The starting design is a nanobody that sits against a mostly loop-built patch, rich in lysine and arginine, on a phospholipid-binding protein from Psychrobacter.

Target: MAKKVPEGQQCLNYNGKSPATPSMTVSNIPTGAESLVFVYNDVSNKRMQHGGHGIVEFALPEGATSAEVPRVFGHTYEVPVGIEMVAEYRNRKGEAGGAYKPPCSGGKNHLYTVDVQAWQGDSVLAETTVEMGRY

Starting nanobody: QVQLAESGGGLVQPGGSLRLSCSASGGDFSKFDYGWYRQAPGKQRELVASILSDESSETNYADSVKGRFTISRDNVEKRVYLEMNNLKPEDTAVYYCNADDDDDEYWGQGTQVTVSS

Structure prediction before any mutation:
């Protein structure tokens, strides 16, 4: 059964209600990882497939092998403590920018994913892609 | 700038058929996802059908219209169609054409469809 983006978690243009990134507990973090980078994508849209919905970084405590990652609210540059914006999302013309763009296809059934990367310095130690859902 | 214009609405009896057409001008027709939305008085606008710009031209339909409505497009004539069959009073609404490529989004002015005996 195809996973769907929960009602209200779509962009404000389509009646989202305080939309934010999904809650995530990341486990099996490689030893030596210093941060997690989250790359938010719309894989049904060529222009949005490589972090077009935003890229953020979560700093890991020394020695962490799992982490509970805070939600990042859409449509704002404000990020929670422990999160830094790596790249703002791709804007429509005249649209305000921010760190995370919620799903915004208008219900056209696009597939949204997040790439979760564990980093040490300039090296990616591990990467996985998680399906966020269709909208 | 893309301009969208809907046509083909009207009054029809239950069980009847209509074909809506949306002409698109002023842009690269093939790069947009297209959708038909509808809004009845006192209700929120809802997606009825969509067709993606990618090579698959994947379509999607609201549950209430599956099997009765068909979306299609003609890249040569730069038109998007909605074939509506077995129309019901519940289908009464203003129907809007939408084009979206995530840089730009465009809406038509709407065409009224009324299904009444």
């Amino acid at each position: 059964m195809a996973k769907k983006v929960p009602e209200g978690q779509q962009c404000l243009n389509y009646n989202g209600k305080s939309p934010a990134t999904p809650s995530m507990t990341v486990s099996n973090i490689p030893t030596g990882a210093e941060s997690l980078v989250f790359v938010y994508n719309d894989v049904s849209n060529k222009r949005m497939q490589h972090g077009g919905h935003g890229i953020v970084e979560f700093a890991l405590p020394e020695g962490a092998t799992s982490a509970e990652v805070p939600r990042v609210f859409g449509h704002t540059y404000e990020v929670p403590v422990g999160i830094e914006m790596v790249a703002e999302y791709r804007n429509r013309k005249g649209e305000a920018g921010g760190a995370y763009k919620p799903p915004c296809s208008g219900g056209k059934n696009h597939l949204y994913t997040v790439d979760v990367q564990a980093w040490q310095g300039d090296s990616v130690l591990a990467e996985t892609t998680v399906e966020m859902g269709r909208y | 700038q893309v301009q969208l214009a809907e046509s083909g609405g009207g009054l029809v009896q239950p069980g009847g058929s209509l074909r809506l057409s949306c002409s698109a001008s002023g842009g690269d027709f093939s790069k947009f996802d297209y959708g038909w939305y509808r809004q009845a008085p006192g209700k929120q606008r809802e997606l009825v059908a969509s067709i993606l710009s990618d090579e698959s031209s994947e379509t999607n339909y609201a549950d209430s219209v599956k099997g009765r409505f068909t979306i299609s497009r003609d890249n040569v004539e730069k038109r998007v169609y909605l074939e509506m069959n077995n129309l019901k009073p519940e289908d009464t609404a203003v129907y809007y054409c939408n084009a979206d490529d995530d840089d730009d989004e465009y809406w038509g002015q709407g065409t009224q469809v009324t299904v009444s005996s």

Every structure and effect on binding here comes from computation, not experiment. Numbering is sequential along each chain, not an antibody scheme, and residues are the binder's unless marked as the target's.

D33, Y37, S50 and N98 surround target K108. In the acidic CDR3 loop, D100 and D102 form salt bridges with target R92, D101 and D103 pair with target R47, and E105 hydrogen-bonds to target N13 and Y14. Each round modifies the best design so far and is judged against it.

Q: How is binding affected by N98W?

A: Very negatively, by prediction. N98 in CDR3 hydrogen-bonds to target K108. Tryptophan probably cannot replace that small amide without crowding, and the variant has no reliable docking position.

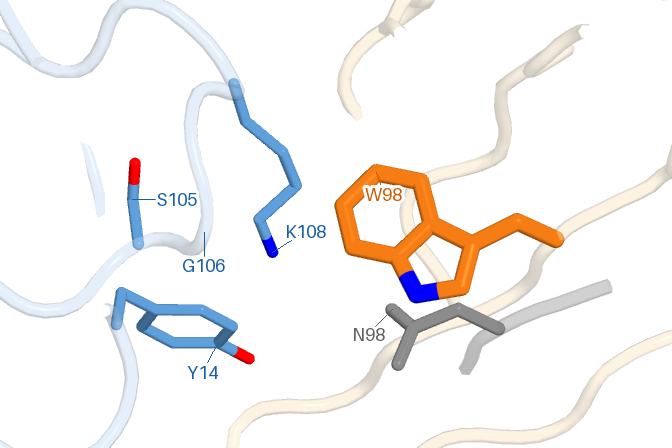
N98W beside target Y14 and K108, with the old side chain gray, the new one orange and target residues blue. Each close-up shows one of several predicted models, with close polar atoms joined by dashes; a bond that most other predictions lack is treated as absent in the text.

Q: I'm considering ordering G35K. Does it bind better or worse?

A: Far worse, the model predicts. G35 in CDR1 only grazes target K108. The variant's placement is uncertain, but lysine would plausibly bring both bulk and repulsion there.

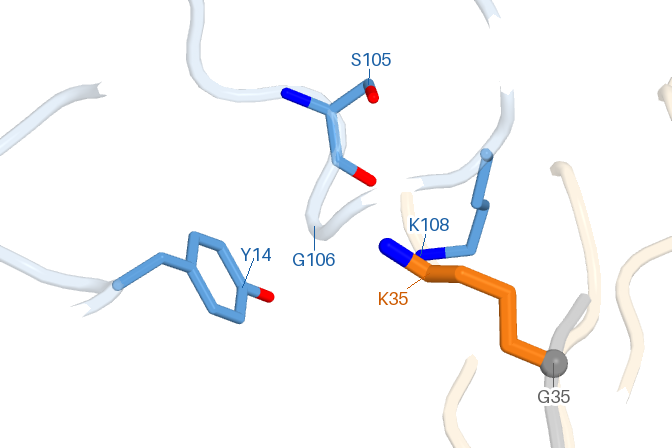
G35K, laid onto the earlier design's pose, near target Y14 and K108.

Q: Does Y34K+S50K do anything to binding?

A: Yes, it greatly weakens predicted binding. Y34 in CDR1 brushes target K108, while S50 in CDR2 rests against it. Added positive charge may repel that lysine, though no dependable structure emerges and neither change can be blamed alone.

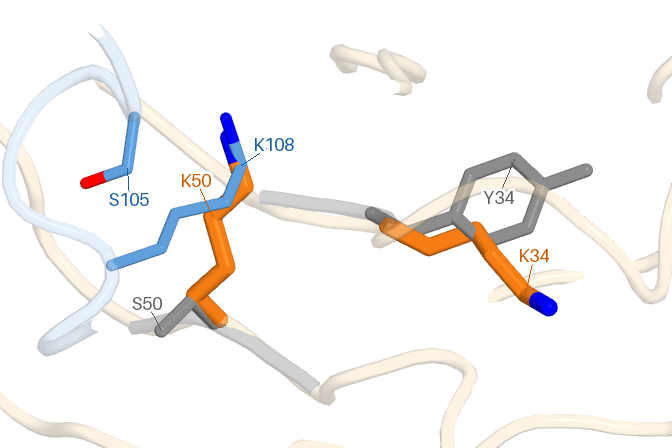
Y34K+S50K, laid onto the earlier design's pose, with target S105 and K108.

Q: What does N98S do to binding?

A: Predicted binding falls steeply, and the docking becomes uncertain. Serine is polar but may be too short to keep the hydrogen bond to target K108. With both larger and smaller replacements losing, asparagine's particular fit seems to matter.

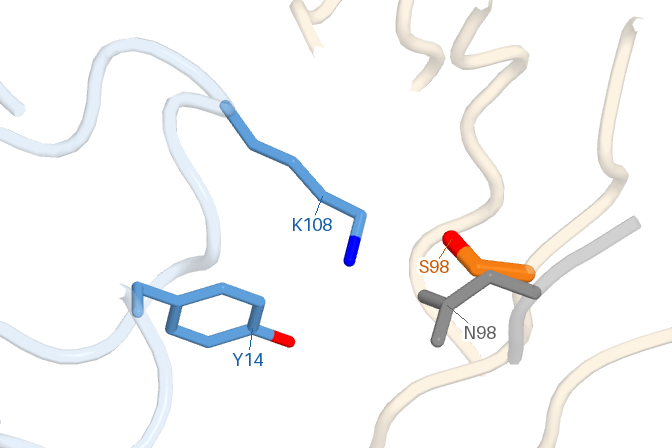
N98S with target Y14 and K108.

Q: Would Y34D+D103Q bind better or worse than the best design so far?

A: Worse, by prediction. Y34 has little target contact, whereas D103 forms salt bridges with target R47 and R90, which neutral glutamine cannot. Without a trustworthy pose, the contacts cannot say which change is responsible.

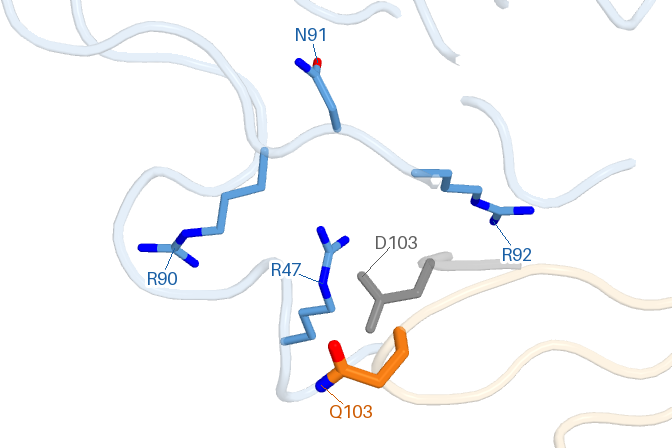
D103Q with target R47, R90, N91 and R92.

Q: Does D100E matter to binding at all?

A: Yes, computed binding is much weaker. D100 pairs with target R92, and glutamate keeps the charge while adding one carbon. The variant cannot be placed reliably, but the loss suggests that length matters here.

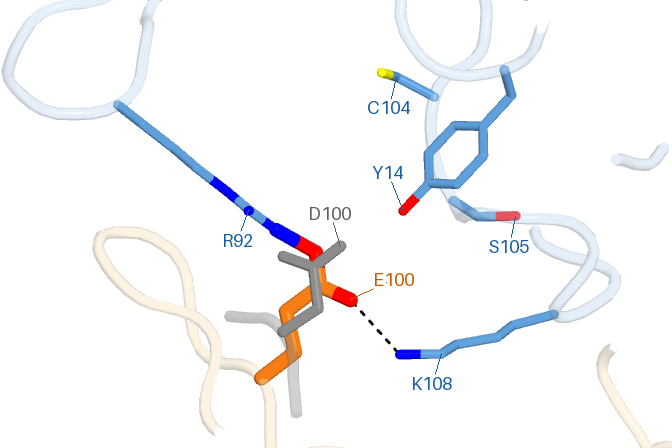
D100E with target Y14, R92 and K108.

Q: How does binding respond to D102G?

A: Positively, in the prediction, and the change is carried forward. D102 touched target M48, hydrogen-bonded to target N45 and paired with target R92, but lay near the like charge of target D42. Glycine only skims target N45, R92 and K101, and D101 loses its salt bridge to target R47. Less repulsion or a freer backbone may outweigh those losses.

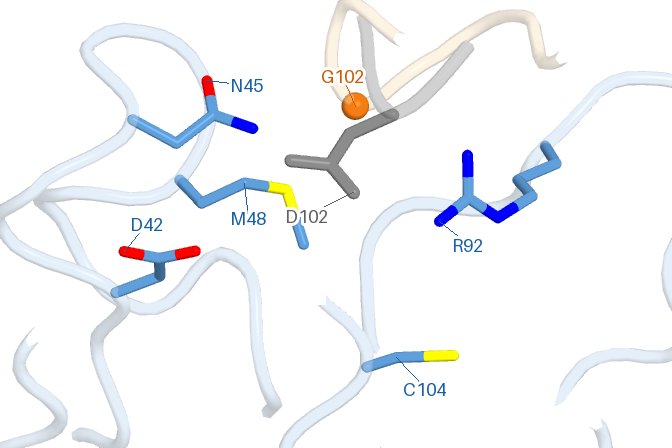
D102G with target D42, N45, M48 and R92.

Q: If I order S50W+D103W, should I expect better or worse binding?

A: Expect much worse. Tryptophan could crowd target K108 where S50 fits, and at 103 it gives up the salt bridges to target R47 and R90. Either could hurt, and no convincing complex is found.

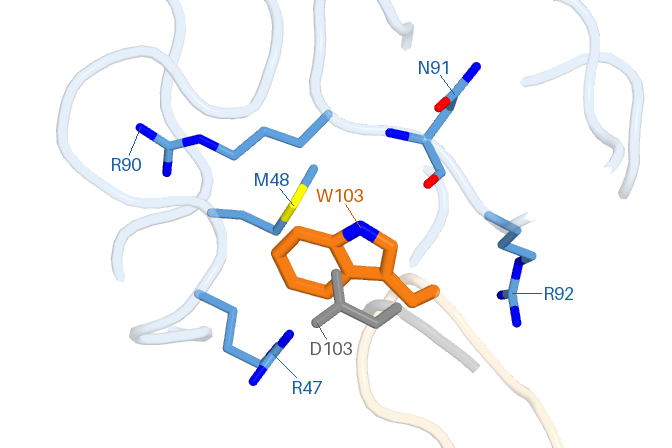
D103W with target R47, M48, R90 and R92.

Q: Does S53N+D103Q have any effect on binding?

A: Yes, it strengthens predicted binding, and both changes join D102G. Position 53 in CDR2 makes no lasting contact before or after. Q103 stays against target R47 but loses both salt bridges and a backbone hydrogen bond with target K93. Meanwhile, G102's backbone gains a hydrogen bond to target R47, and K31's positive charge no longer sits near that arginine. This may compensate, though neither change is tested alone.

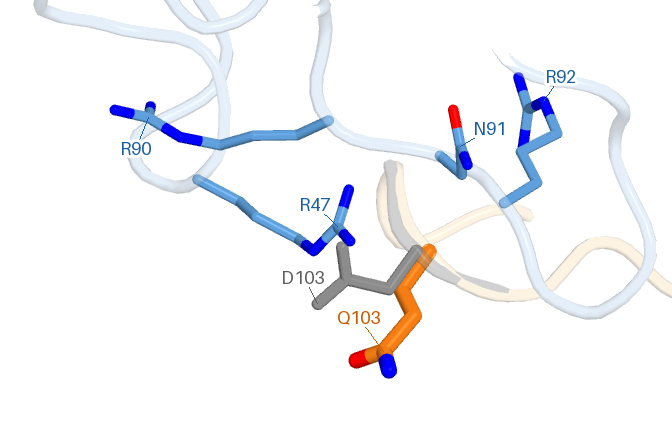
D103Q beside target R47, R90, N91 and R92.

Q: How is binding affected by Y34R?

A: Negatively, as modelled. Arginine, like the tyrosine, hardly reaches target K108, but L52 loses its contact with target H110. The cost may therefore be indirect.

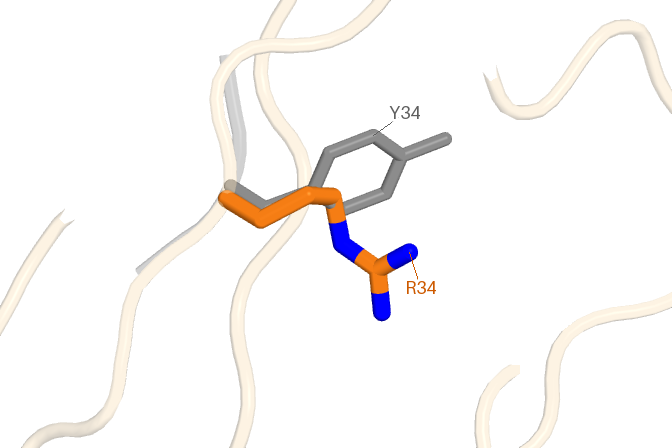
Y34R, with no target residue close enough to draw.

Q: Is S50Y+E55D a better or worse binder to order?

A: A far worse one, by prediction, with no settled pose. Tyrosine may be too large beside target K108. E55 in CDR2 by now forms a salt bridge with target K46, which the shorter aspartate might miss. The two effects cannot be separated.

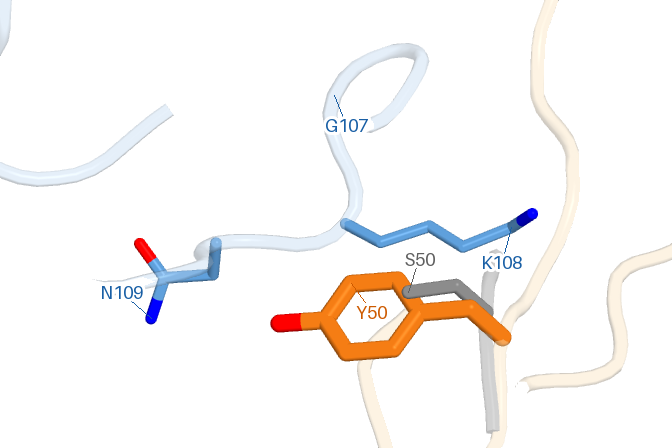
S50Y with target G107, K108 and N109.

Q: Does S50R+E105F alter binding?

A: Yes, predicted binding weakens sharply, and the nanobody docks differently. R50 leaves target K108 for target Y14 and G106, hydrogen-bonding to the latter's backbone. F105 lies against target N13, Y14 and R92 without glutamate's hydrogen bonds. The new contacts apparently do not make up for the old arrangement.

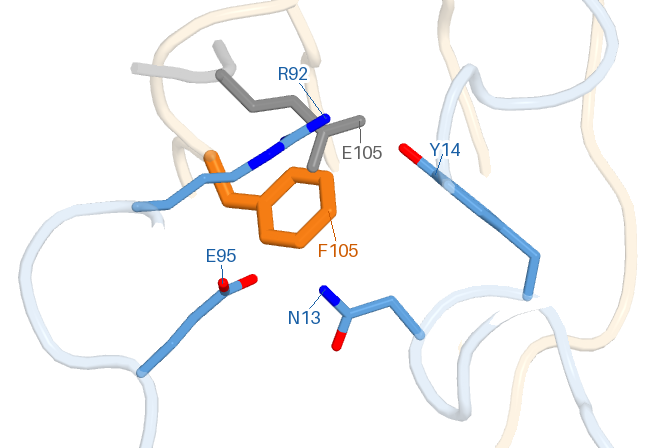
E105F with target N13, Y14, R92 and E95.

Q: What happens to binding with G102L+E105F?

A: It drops heavily in the prediction, leaving the pose unresolved. Leucine may disturb the loop shape that lets G102's backbone bond to target R47, and phenylalanine cannot keep E105's hydrogen bonds to target N13 and Y14. Either or both could be responsible.

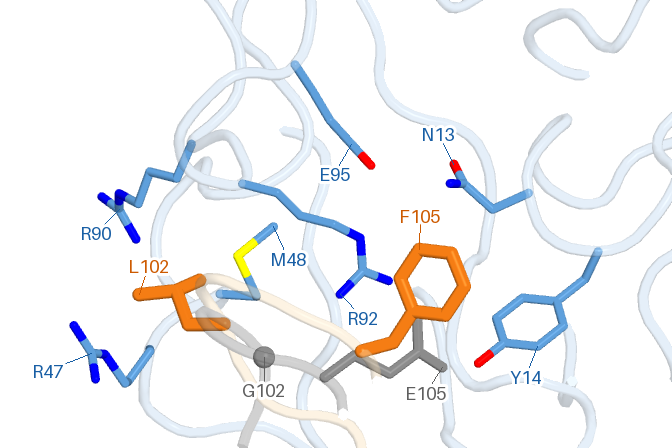
G102L+E105F with target N13, Y14, R47 and R92.

Q: I'm weighing up D101T. Better or worse?

A: Worse; computed binding drops. D101 only lightly touches target N45 and R47 at this stage. T101 gains a backbone hydrogen bond to target N45, but G102's bond to target R47 and L52's contact with target H110 disappear. Negative charge may help here even without a steady salt bridge.

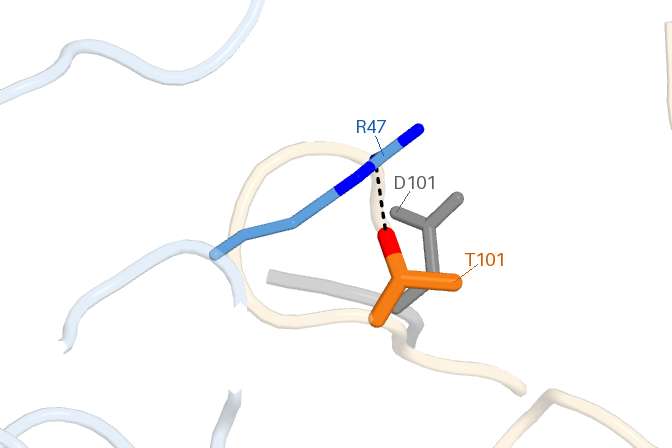
D101T with target R47.

Q: Does E105P do anything to binding?

A: Yes, it greatly strengthens predicted binding and is kept. Proline nestles against target N13 and Y14 instead of hydrogen-bonding to them. N98 and D100 now hydrogen-bond to target Y14, and D101 settles against target R47. D100 loses its salt bridge to target R92, and N60 its contacts with target G107 and N109. Proline's compact ring may brace CDR3 in a better-fitting shape.

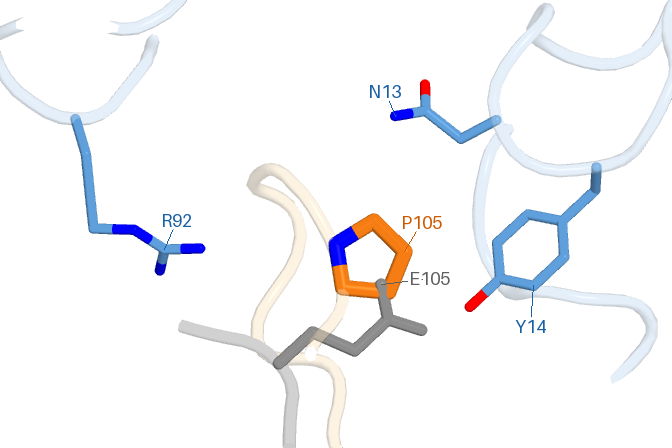
E105P with target N13, Y14 and R92.

Q: How does D33Q+L52K affect binding?

A: Very negatively, by prediction. Q33 in CDR1 keeps aspartate's contact with target K108 and hydrogen bond to target H110. Position 52 trades faint contact with those two for a graze of target S44, while E55 parts from target K46 and D101 no longer rests on target R47. Both changes make the binder more positive, which probably suits this basic surface poorly.

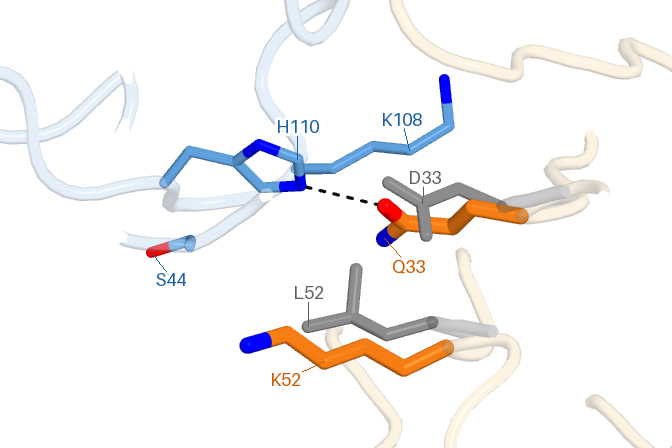
D33Q+L52K with target S44, K108 and H110.

Q: Would S50R alone bind better or worse?

A: Far worse, the model predicts, and no credible pose remains. This round isolates position 50, where a long, positive side chain probably crowds and repels target K108.

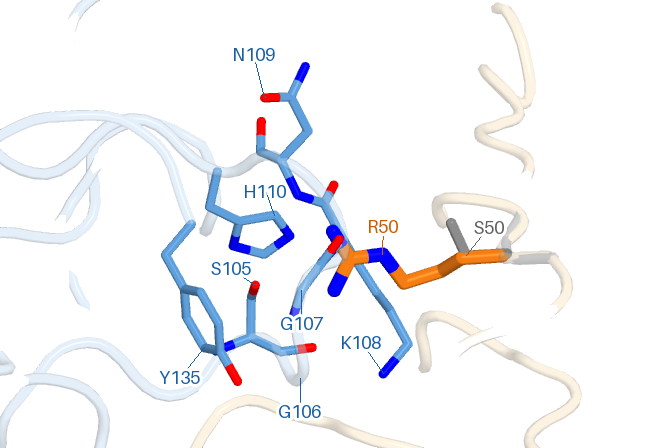
S50R, laid onto the earlier design's pose, with target G107, K108, N109 and H110.

Q: Does S50I+D104S make any difference to binding?

A: Yes, predicted binding is much weaker. I50 still touches target K108. S104 replaces a like-charge approach to target E95 with a hydrogen bond, but loses the bond to target N13. Although framework Q44 and R45 reach target N15, D33 and Y37 lose their hydrogen bonds to target H110 and K108 respectively, L47 leaves target G107, and K31 again nears target R47. Branched isoleucine may pry the site open, but D104S could contribute too.

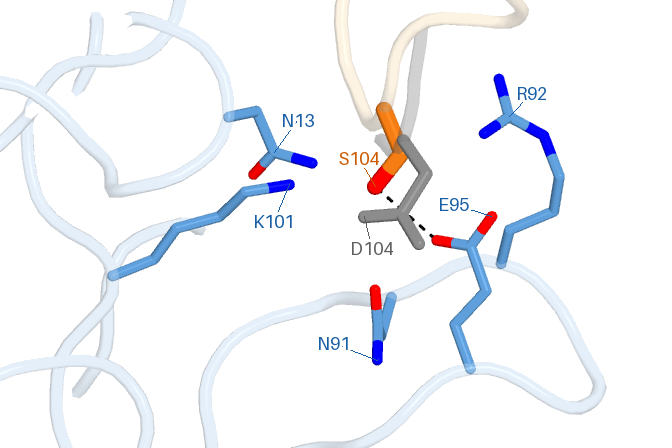
D104S with target N13, R92 and E95.

The best design overall carries S53N+D102G+D103Q+E105P. Its interface is modelled with confidence, and it is predicted to bind far better than the start.

Final nanobody: QVQLAESGGGLVQPGGSLRLSCSASGGDFSKFDYGWYRQAPGKQRELVASILNDESSETNYADSVKGRFTISRDNVEKRVYLEMNNLKPEDTAVYYCNADDGQDPYWGQGTQVTVSS

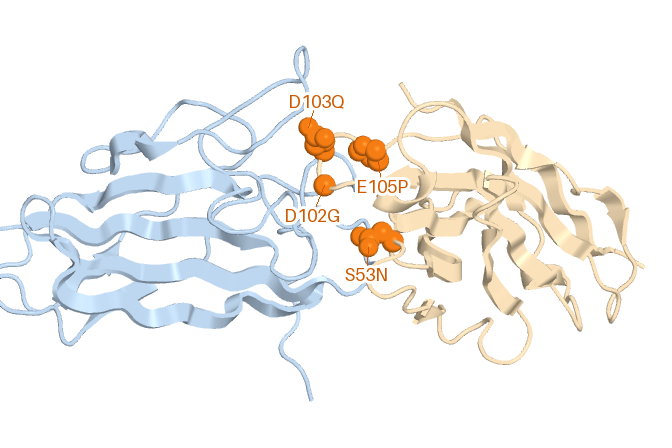
The final complex, with the target pale blue, the binder pale orange and side chains that differ from the start as orange spheres.

The predictions favor a close, polar surround for target K108, made of acidic D33, hydrogen-bonding Y37, small S50 and the amide of N98, with glycine left at 35. Nearby, L47 covers target G107, while acidic E55 pairs with target K46. Target Y14 is a second anchor, touched by Y37, P105 and W107 and hydrogen-bonded by N98 and D100.

Along CDR3, they favor shape as well as charge: short aspartate at 100, aspartate at 101 to pair with target R47 and R92, glycine at 102 and proline at 105. Q103, D104 and Y106 all hydrogen-bond with target R92, though their individual worth is untested.

The predictions argue against bulk or positive charge around target K108, resizing N98 or D100, and assuming that every salt bridge must be kept, since each improving round gives up at least one.